User: Which surface does this minibinder cover on its target, an ABM domain-containing protein from Mycobacteriaceae?

Target: MTVTVILELRFKPDEVAAGRELMGRALQDTRAFDGNVRTDVLVDEDDEAHWLVYEIWETVEHDQAYRAFRAGEGKLTQLPPLLAAPPVKTRYVTSDI

Starting binder: DLLERLKRRLERIARSAFRSMGPSDVVSFARYLLSEVEREARRGESPEEAARILDELARELLRIIREALRDRDPEEVREIAIEFAASVQL

Backbone model:
């Protein structure tokens, strides 16, 4: 069963360009990671510093393996200084509505 | 209830410990605590339920950090919260 993850990012206003460059590189690894079905960046049309990273993973195990990668070798040490607020991650299952 | 047991254990261990730590030590210890409970959660639950529990425990640790450090400089606490959340959610 696929898993949807939404990662909310709020960048400092003067760090959006740096955030775009960093996340552009980071998400290449994300999209190439085993089990990533798709990853899109949605930018708030009223606030370019407010993003949702929309991810679909084949299984919860694929999502967890990716998170383990980001906790270790794939850690994004350059990201926290660019943020104005803590990231918020929410996991969803797909409804048949 | 495994989630409630683990929440109470994290609160008990972390509440006073964070108050005496510098910023980088808070983040490192919080990550360590989360890794300890991860092993227990994965042993006892389905992969889906373990993932849900770990997400809730990460949020609980963030709440504990803010509460334990509420008397510090608000900007320092915000930076600690950002560093911890980024380290466990990306």
């Amino acid at each position: 069963m696929t898993v949807t993850v939404i990662l909310e990012l709020r960048f400092k206003p003067d760090e959006v360009a740096a955030g775009r460059e960093l996340m552009g590189r980071a998400l290449q690894d994300t999209r190439a990671f085993d089990g990533n079905v798709r990853t899109d960046v949605l930018v708030d049309e009223d606030d370019e510093a407010h993003w949702l990273v929309y991810e679909i993973w084949e299984t919860v195990e694929h999502d967890q393996a990716y998170r383990a990668f980001r906790a270790g070798e794939g850690k994004l040490t350059q990201l926290p200084p660019l943020l104005a607020a803590p990231p918020v991650k929410t996991r969803y299952v797909t409804s048949d509505i | 209830d495994l989630l409630e047991r683990l929440k109470r254990r994290l609160e008990r261990i972390a509440r006073s410990a964070f108050r005496s730590m510098g910023p980088s030590d808070v983040v490192s210890f919080a990550r360590y605590l989360l890794s300890e409970v991860e092993r227990e959660a994965r042993r006892g639950e389905s992969p889906e339920e373990a993932a849900r529990i770990l997400d809730e425990l990460a949020r609980e640790l963030l709440r504990i950090i803010r509460e334990a450090l509420r008397d510090r400089d608000p900007e320092e606490v915000r930076e600690i919260a950002i560093e911890f959340a980024a380290s466990v959610q990306l």

Expert: It covers a largely nonpolar target loop from Leu79 to Pro87, strand residues Leu7, Lys89 and Arg91, and a helical face from Val60 to Ala71. The binder's third and fourth helices supply most of the contacts. All structures and changes in binding described here are predictions, not measurements.

User: What does A85Y do, in the binder's fourth helix?

Expert: Predicted affinity falls sharply. Binder Ala85 rests against target Pro86, and with tyrosine there is no reliably placed complex. The ring probably needs more room than this spot offers.

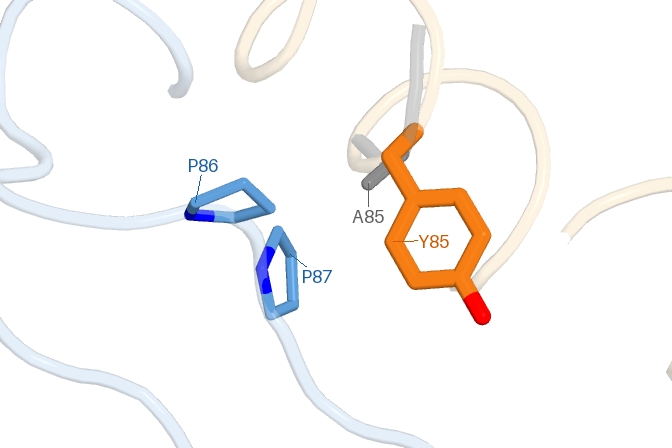
A85Y is shown with the old side chain in gray, the new one in orange, and target Pro86 and Pro87 in blue. These views use one predicted model apiece and draw its polar contacts as dashes; some don't hold up in repeat predictions, and the text doesn't count them.

User: And D55W, in the third helix?

Expert: It is expected to hurt badly. Binder Asp55 forms salt bridges with target Lys89 and Arg91, whereas the mutant's docking is uncertain. Tryptophan removes the negative charge and adds bulk, and either could be responsible.

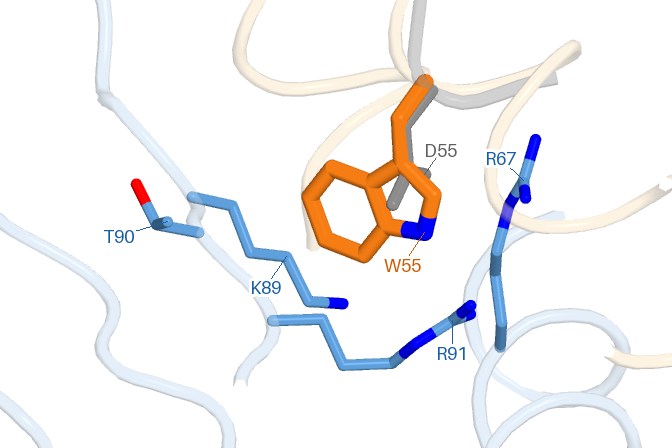
D55W is shown with target Arg67, Lys89, Thr90 and Arg91.

User: What about D55S?

Expert: This is predicted to be harmful, though less so than tryptophan. Serine keeps no stable contact with the target. Since even a small polar replacement does worse, the salt bridges themselves seem to matter.

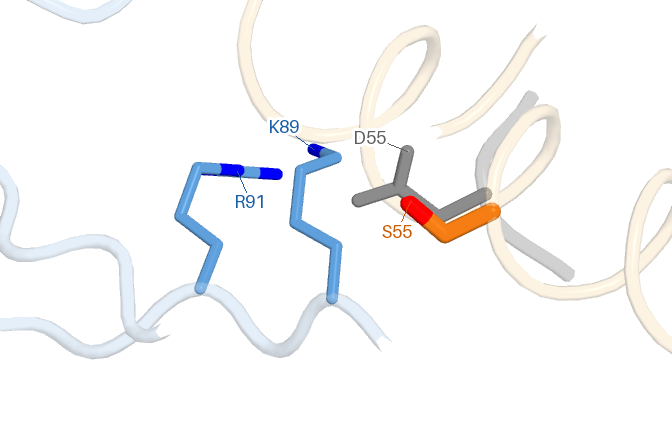
D55S appears beside target Lys89 and Arg91.

User: How does A85R fare?

Expert: The modelled interface deteriorates severely, and no dependable arrangement replaces the one with alanine against target Pro86. Arginine and tyrosine differ chemically but are both large, which points to a size limit.

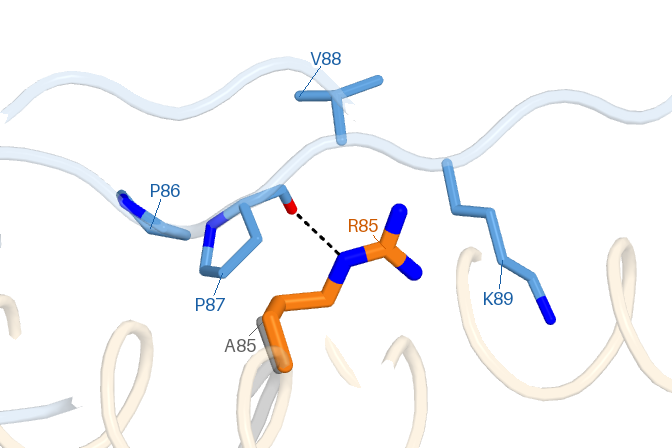
A85R is drawn with target Pro86, Pro87, Val88 and Lys89.

User: What happens with Q89F, at the end of the fourth helix?

Expert: Predicted affinity rises, and this mutant replaces the starting design as the baseline. Binder Gln89 lies against target Val88 and Lys89 and hydrogen-bonds to their backbone. Phenylalanine keeps only the packing against Lys89, whose long hydrocarbon stem may suit a ring.

Elsewhere, binder Arg59 gains a hydrogen bond to that lysine's backbone, perhaps compensating for glutamine's. Binder Leu90 takes over from Ala86 against target Pro87, and binder Arg31 loses its bond to target Ala71.

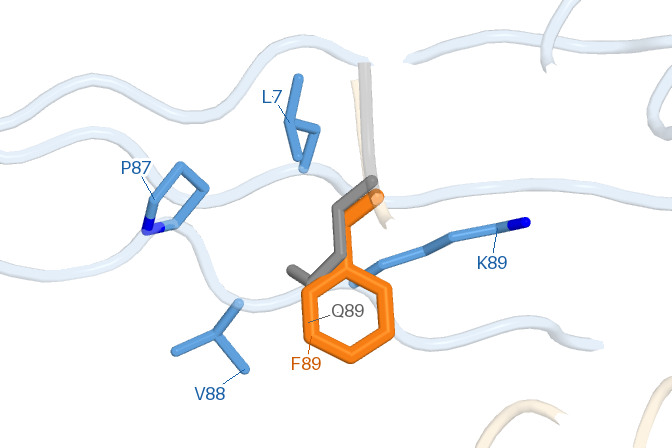
Q89F is shown with target Leu7, Pro87, Val88 and Lys89.

User: On that baseline, what does L62I do in the third helix?

Expert: It is expected to hurt. Binder Leu62 only grazes target Pro86, and isoleucine has no lasting contact, although binder Ala86 gains one with target Pro80. These small shifts explain little, but branching close to the backbone may suit the helix less well.

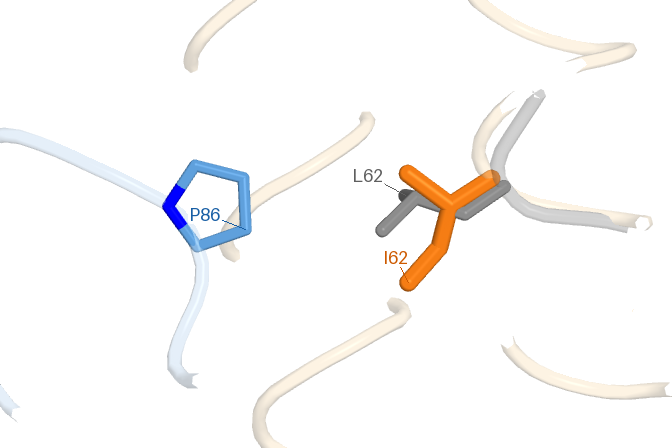
L62I appears with target Pro86.

User: And R78Y, in the fourth helix?

Expert: Predicted affinity falls. Binder Arg78 just brushes target Ala84 in the baseline, while tyrosine lies across target Ala84, Ala85 and Pro86. The mutant touches more of the loop, so the contacts do not account for the loss.

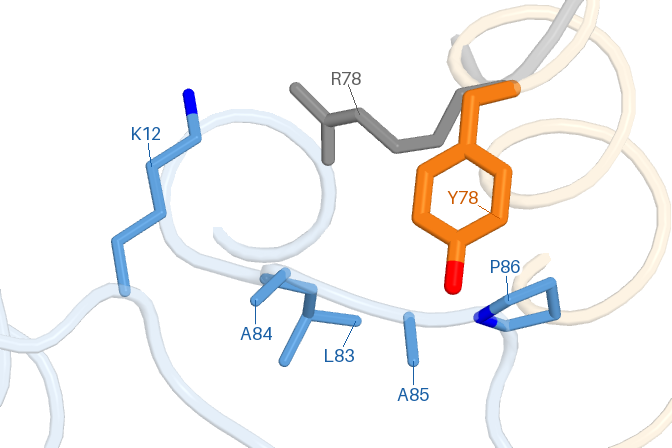
R78Y is drawn with target Lys12 and Leu83 through Pro86.

User: What comes of F89W?

Expert: Predicted affinity is about level, and the baseline keeps phenylalanine. Tryptophan still leans on target Lys89, and its backbone takes over binder Leu90's hydrogen bond to target Arg67. Binder Ala85 and Ala86 gain packing against target Pro87 and Pro80, respectively. However, binder Asp55 loses its salt bridge to target Lys89, and binder Glu48 nears the like-charged target Glu61. The gains and losses may cancel.

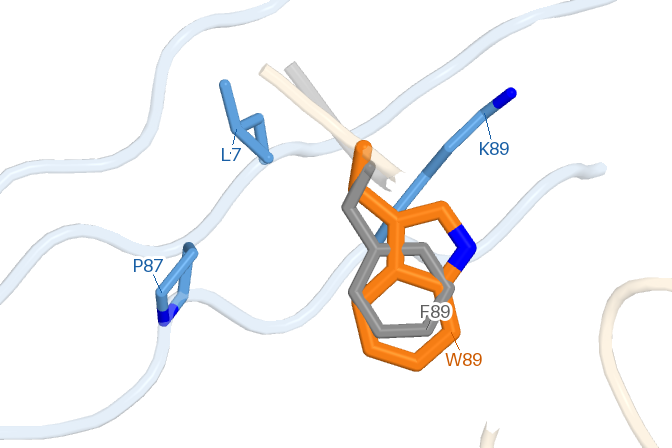
F89W is shown with target Leu7, Pro87 and Lys89.

User: How about I82V, in the fourth helix?

Expert: The change is predicted to be harmful. Both side chains meet target Pro80, Leu83, Ala85 and Pro86, and the backbone of binder Ala51 gains a hydrogen bond to target Arg91. Valine is a carbon smaller, so it presumably fills this nonpolar patch less completely.

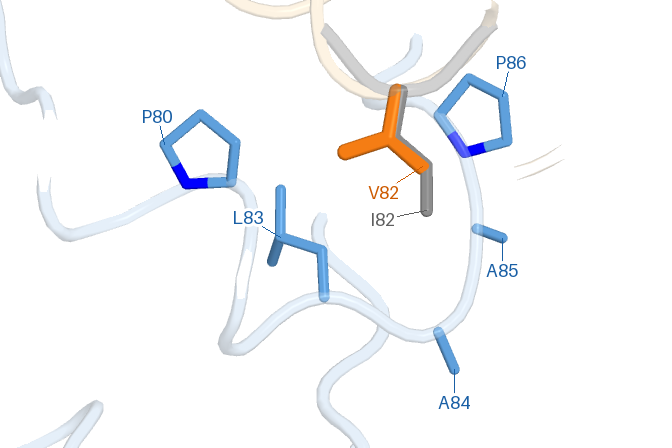
I82V appears with target Pro80 and Leu83 through Pro86.

User: What does L90Y do at the binder's tail?

Expert: The modelled interface deteriorates. Binder Leu90 nestles against target Leu7, Leu79 and Pro87, with its backbone hydrogen-bonded to target Arg67. Tyrosine keeps both leucines and reaches target Met23 and Leu76, but loses that bond and leaves Pro87 to binder Ala86. The longer side chain may seat the tail less well.

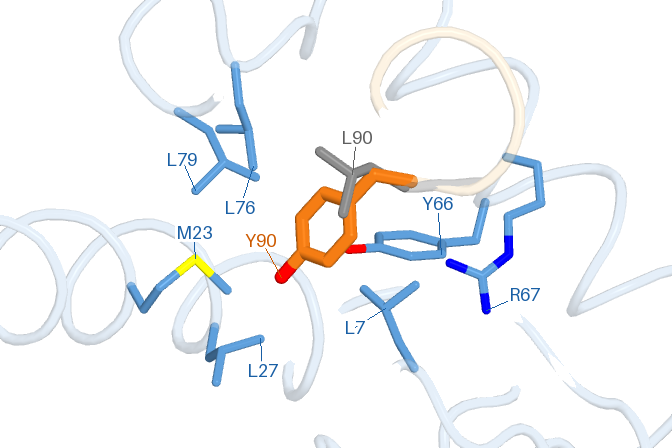
L90Y is drawn with target residues including Leu7, Met23, Arg67, Leu76 and Leu79.

User: And L90R?

Expert: Predicted affinity falls steeply, and the mutant cannot be placed on the target with confidence. A likely reason is the cost of putting a charge among the nonpolar residues that leucine touches.

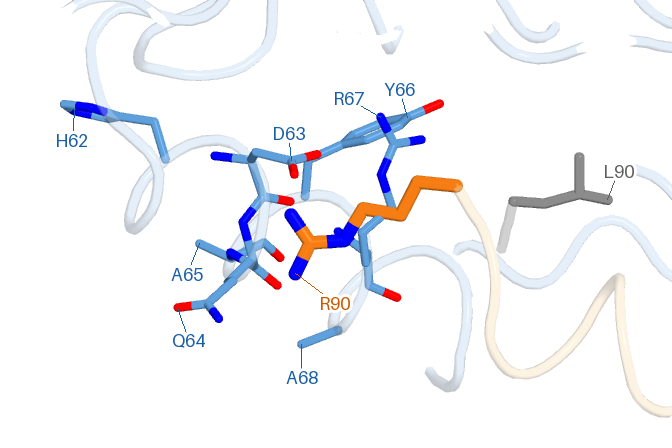
L90R is overlaid on the baseline's pose, with target His62 through Ala68.

User: What is the effect of R78A?

Expert: It is expected to hurt. Arginine's faint contact with target Ala84 disappears, while binder Ala86 picks up target Pro80. Both alanine and tyrosine do worse here, so arginine's charge may contribute in a way the contacts do not reveal.

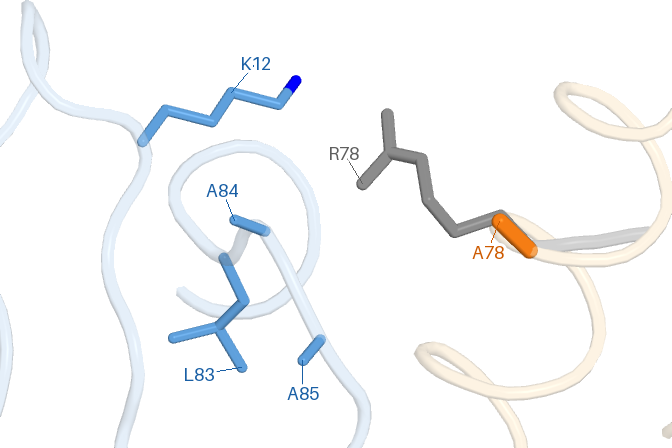
R78A is shown with target Lys12, Leu83, Ala84 and Ala85.

User: How does L90Q compare with the baseline?

Expert: It is predicted to be harmful. Glutamine touches target Leu76 and hydrogen-bonds to its backbone, and binder Ala86 gains target Pro87, but all of leucine's contacts are gone. A new polar bond apparently cannot repay that loss.

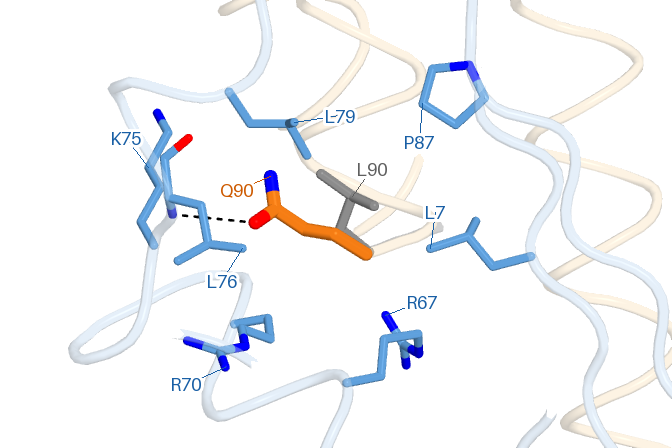
L90Q appears with target residues including Leu7, Arg67, Leu76, Leu79 and Pro87.

User: What about A86V, in the fourth helix?

Expert: The modelled interface improves, and this mutant, which also carries Q89F, becomes the baseline. Binder Ala86 hardly reaches target Pro80 and Pro87, whereas valine packs against both and against target Leu79. Its extra methyl groups plausibly fill a nonpolar gap. Binder Ala51 also gains a backbone hydrogen bond to target Arg91, and binder Asp55 packs against target Lys89, while binder Glu83 loses touch with target Pro80.

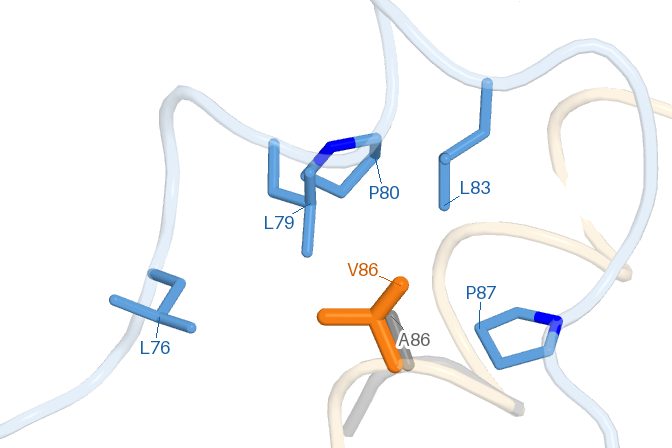
A86V is drawn with target Leu76, Leu79, Pro80, Leu83 and Pro87.

User: From there, what does D55P do?

Expert: Predicted affinity falls a long way. Proline keeps neither the salt bridges to target Lys89 and Arg91 nor the packing against that lysine, and binder Pro47 loses target Glu61. Besides removing the charge, proline may distort the third helix.

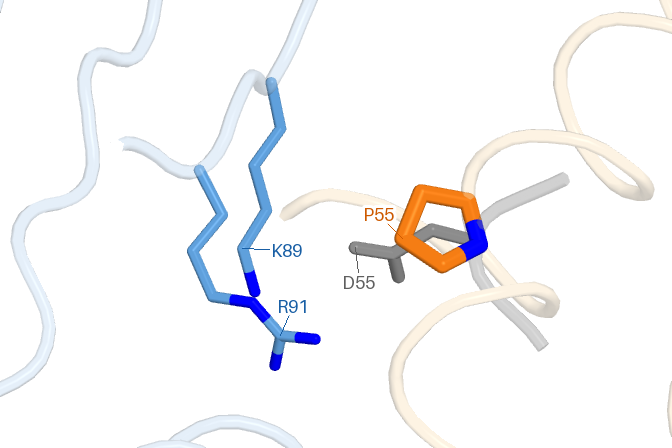
D55P is shown with target Lys89 and Arg91.

User: And R31K, in the second helix?

Expert: It is predicted to be harmless but no real gain, so arginine stays. In this baseline, binder Arg31 again hydrogen-bonds to the backbone of target Ala71. Lysine loses that bond, which suggests it is worth little, and both residues sit near the like-charged target Lys75.

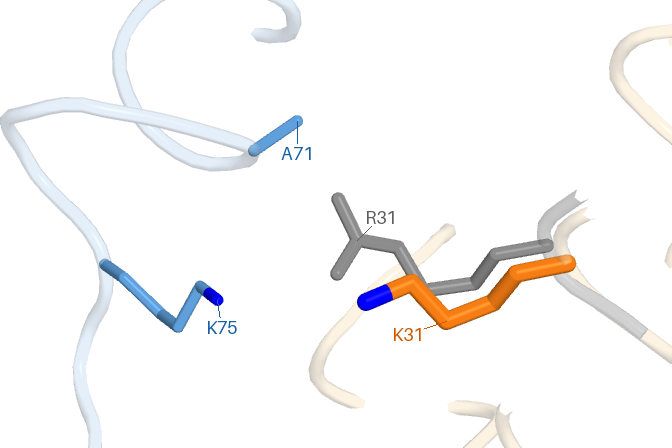
R31K appears with target Ala71 and Lys75.

User: Which design comes out best, and what does this target want from a binder?

Expert: The best is Q89F+A86V, with predicted affinity far above the start and a confidently modelled interface.

Final binder: DLLERLKRRLERIARSAFRSMGPSDVVSFARYLLSEVEREARRGESPEEAARILDELARELLRIIREALRDRDPEEVREIAIEFAVSVFL

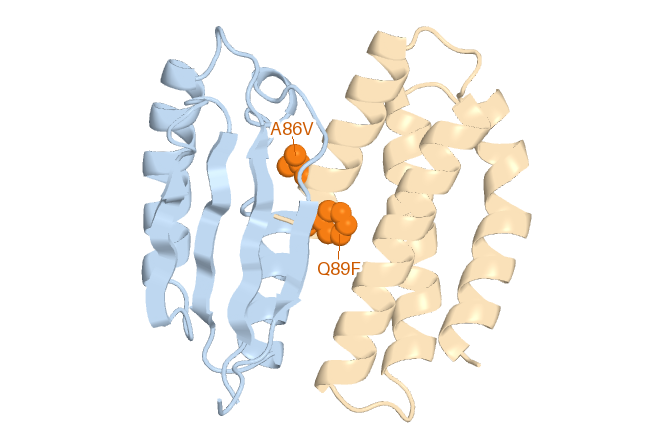
The final complex is shown with the target in pale blue, the binder in pale orange, and the Q89F+A86V side chains as orange spheres.

The predictions favor closely fitted nonpolar side chains against the target's proline-rich loop: isoleucine at binder position 82, a small alanine at 85 and valine at 86. They also favor an aromatic ring at binder position 89 against target Lys89, and leucine at 90 against target Leu7, Leu9 and Leu79. Beside this packing, they favor a negative charge at binder position 55, where aspartate pairs with target Lys89 and Arg91.

Binder Leu62 and Arg78 are best kept despite their light contacts, while position 31 accepts lysine. The changes to avoid in the binder, on these predictions, are bulk at 85, loss of the aspartate at 55, a shorter side chain at 82, and a polar or charged one at 90.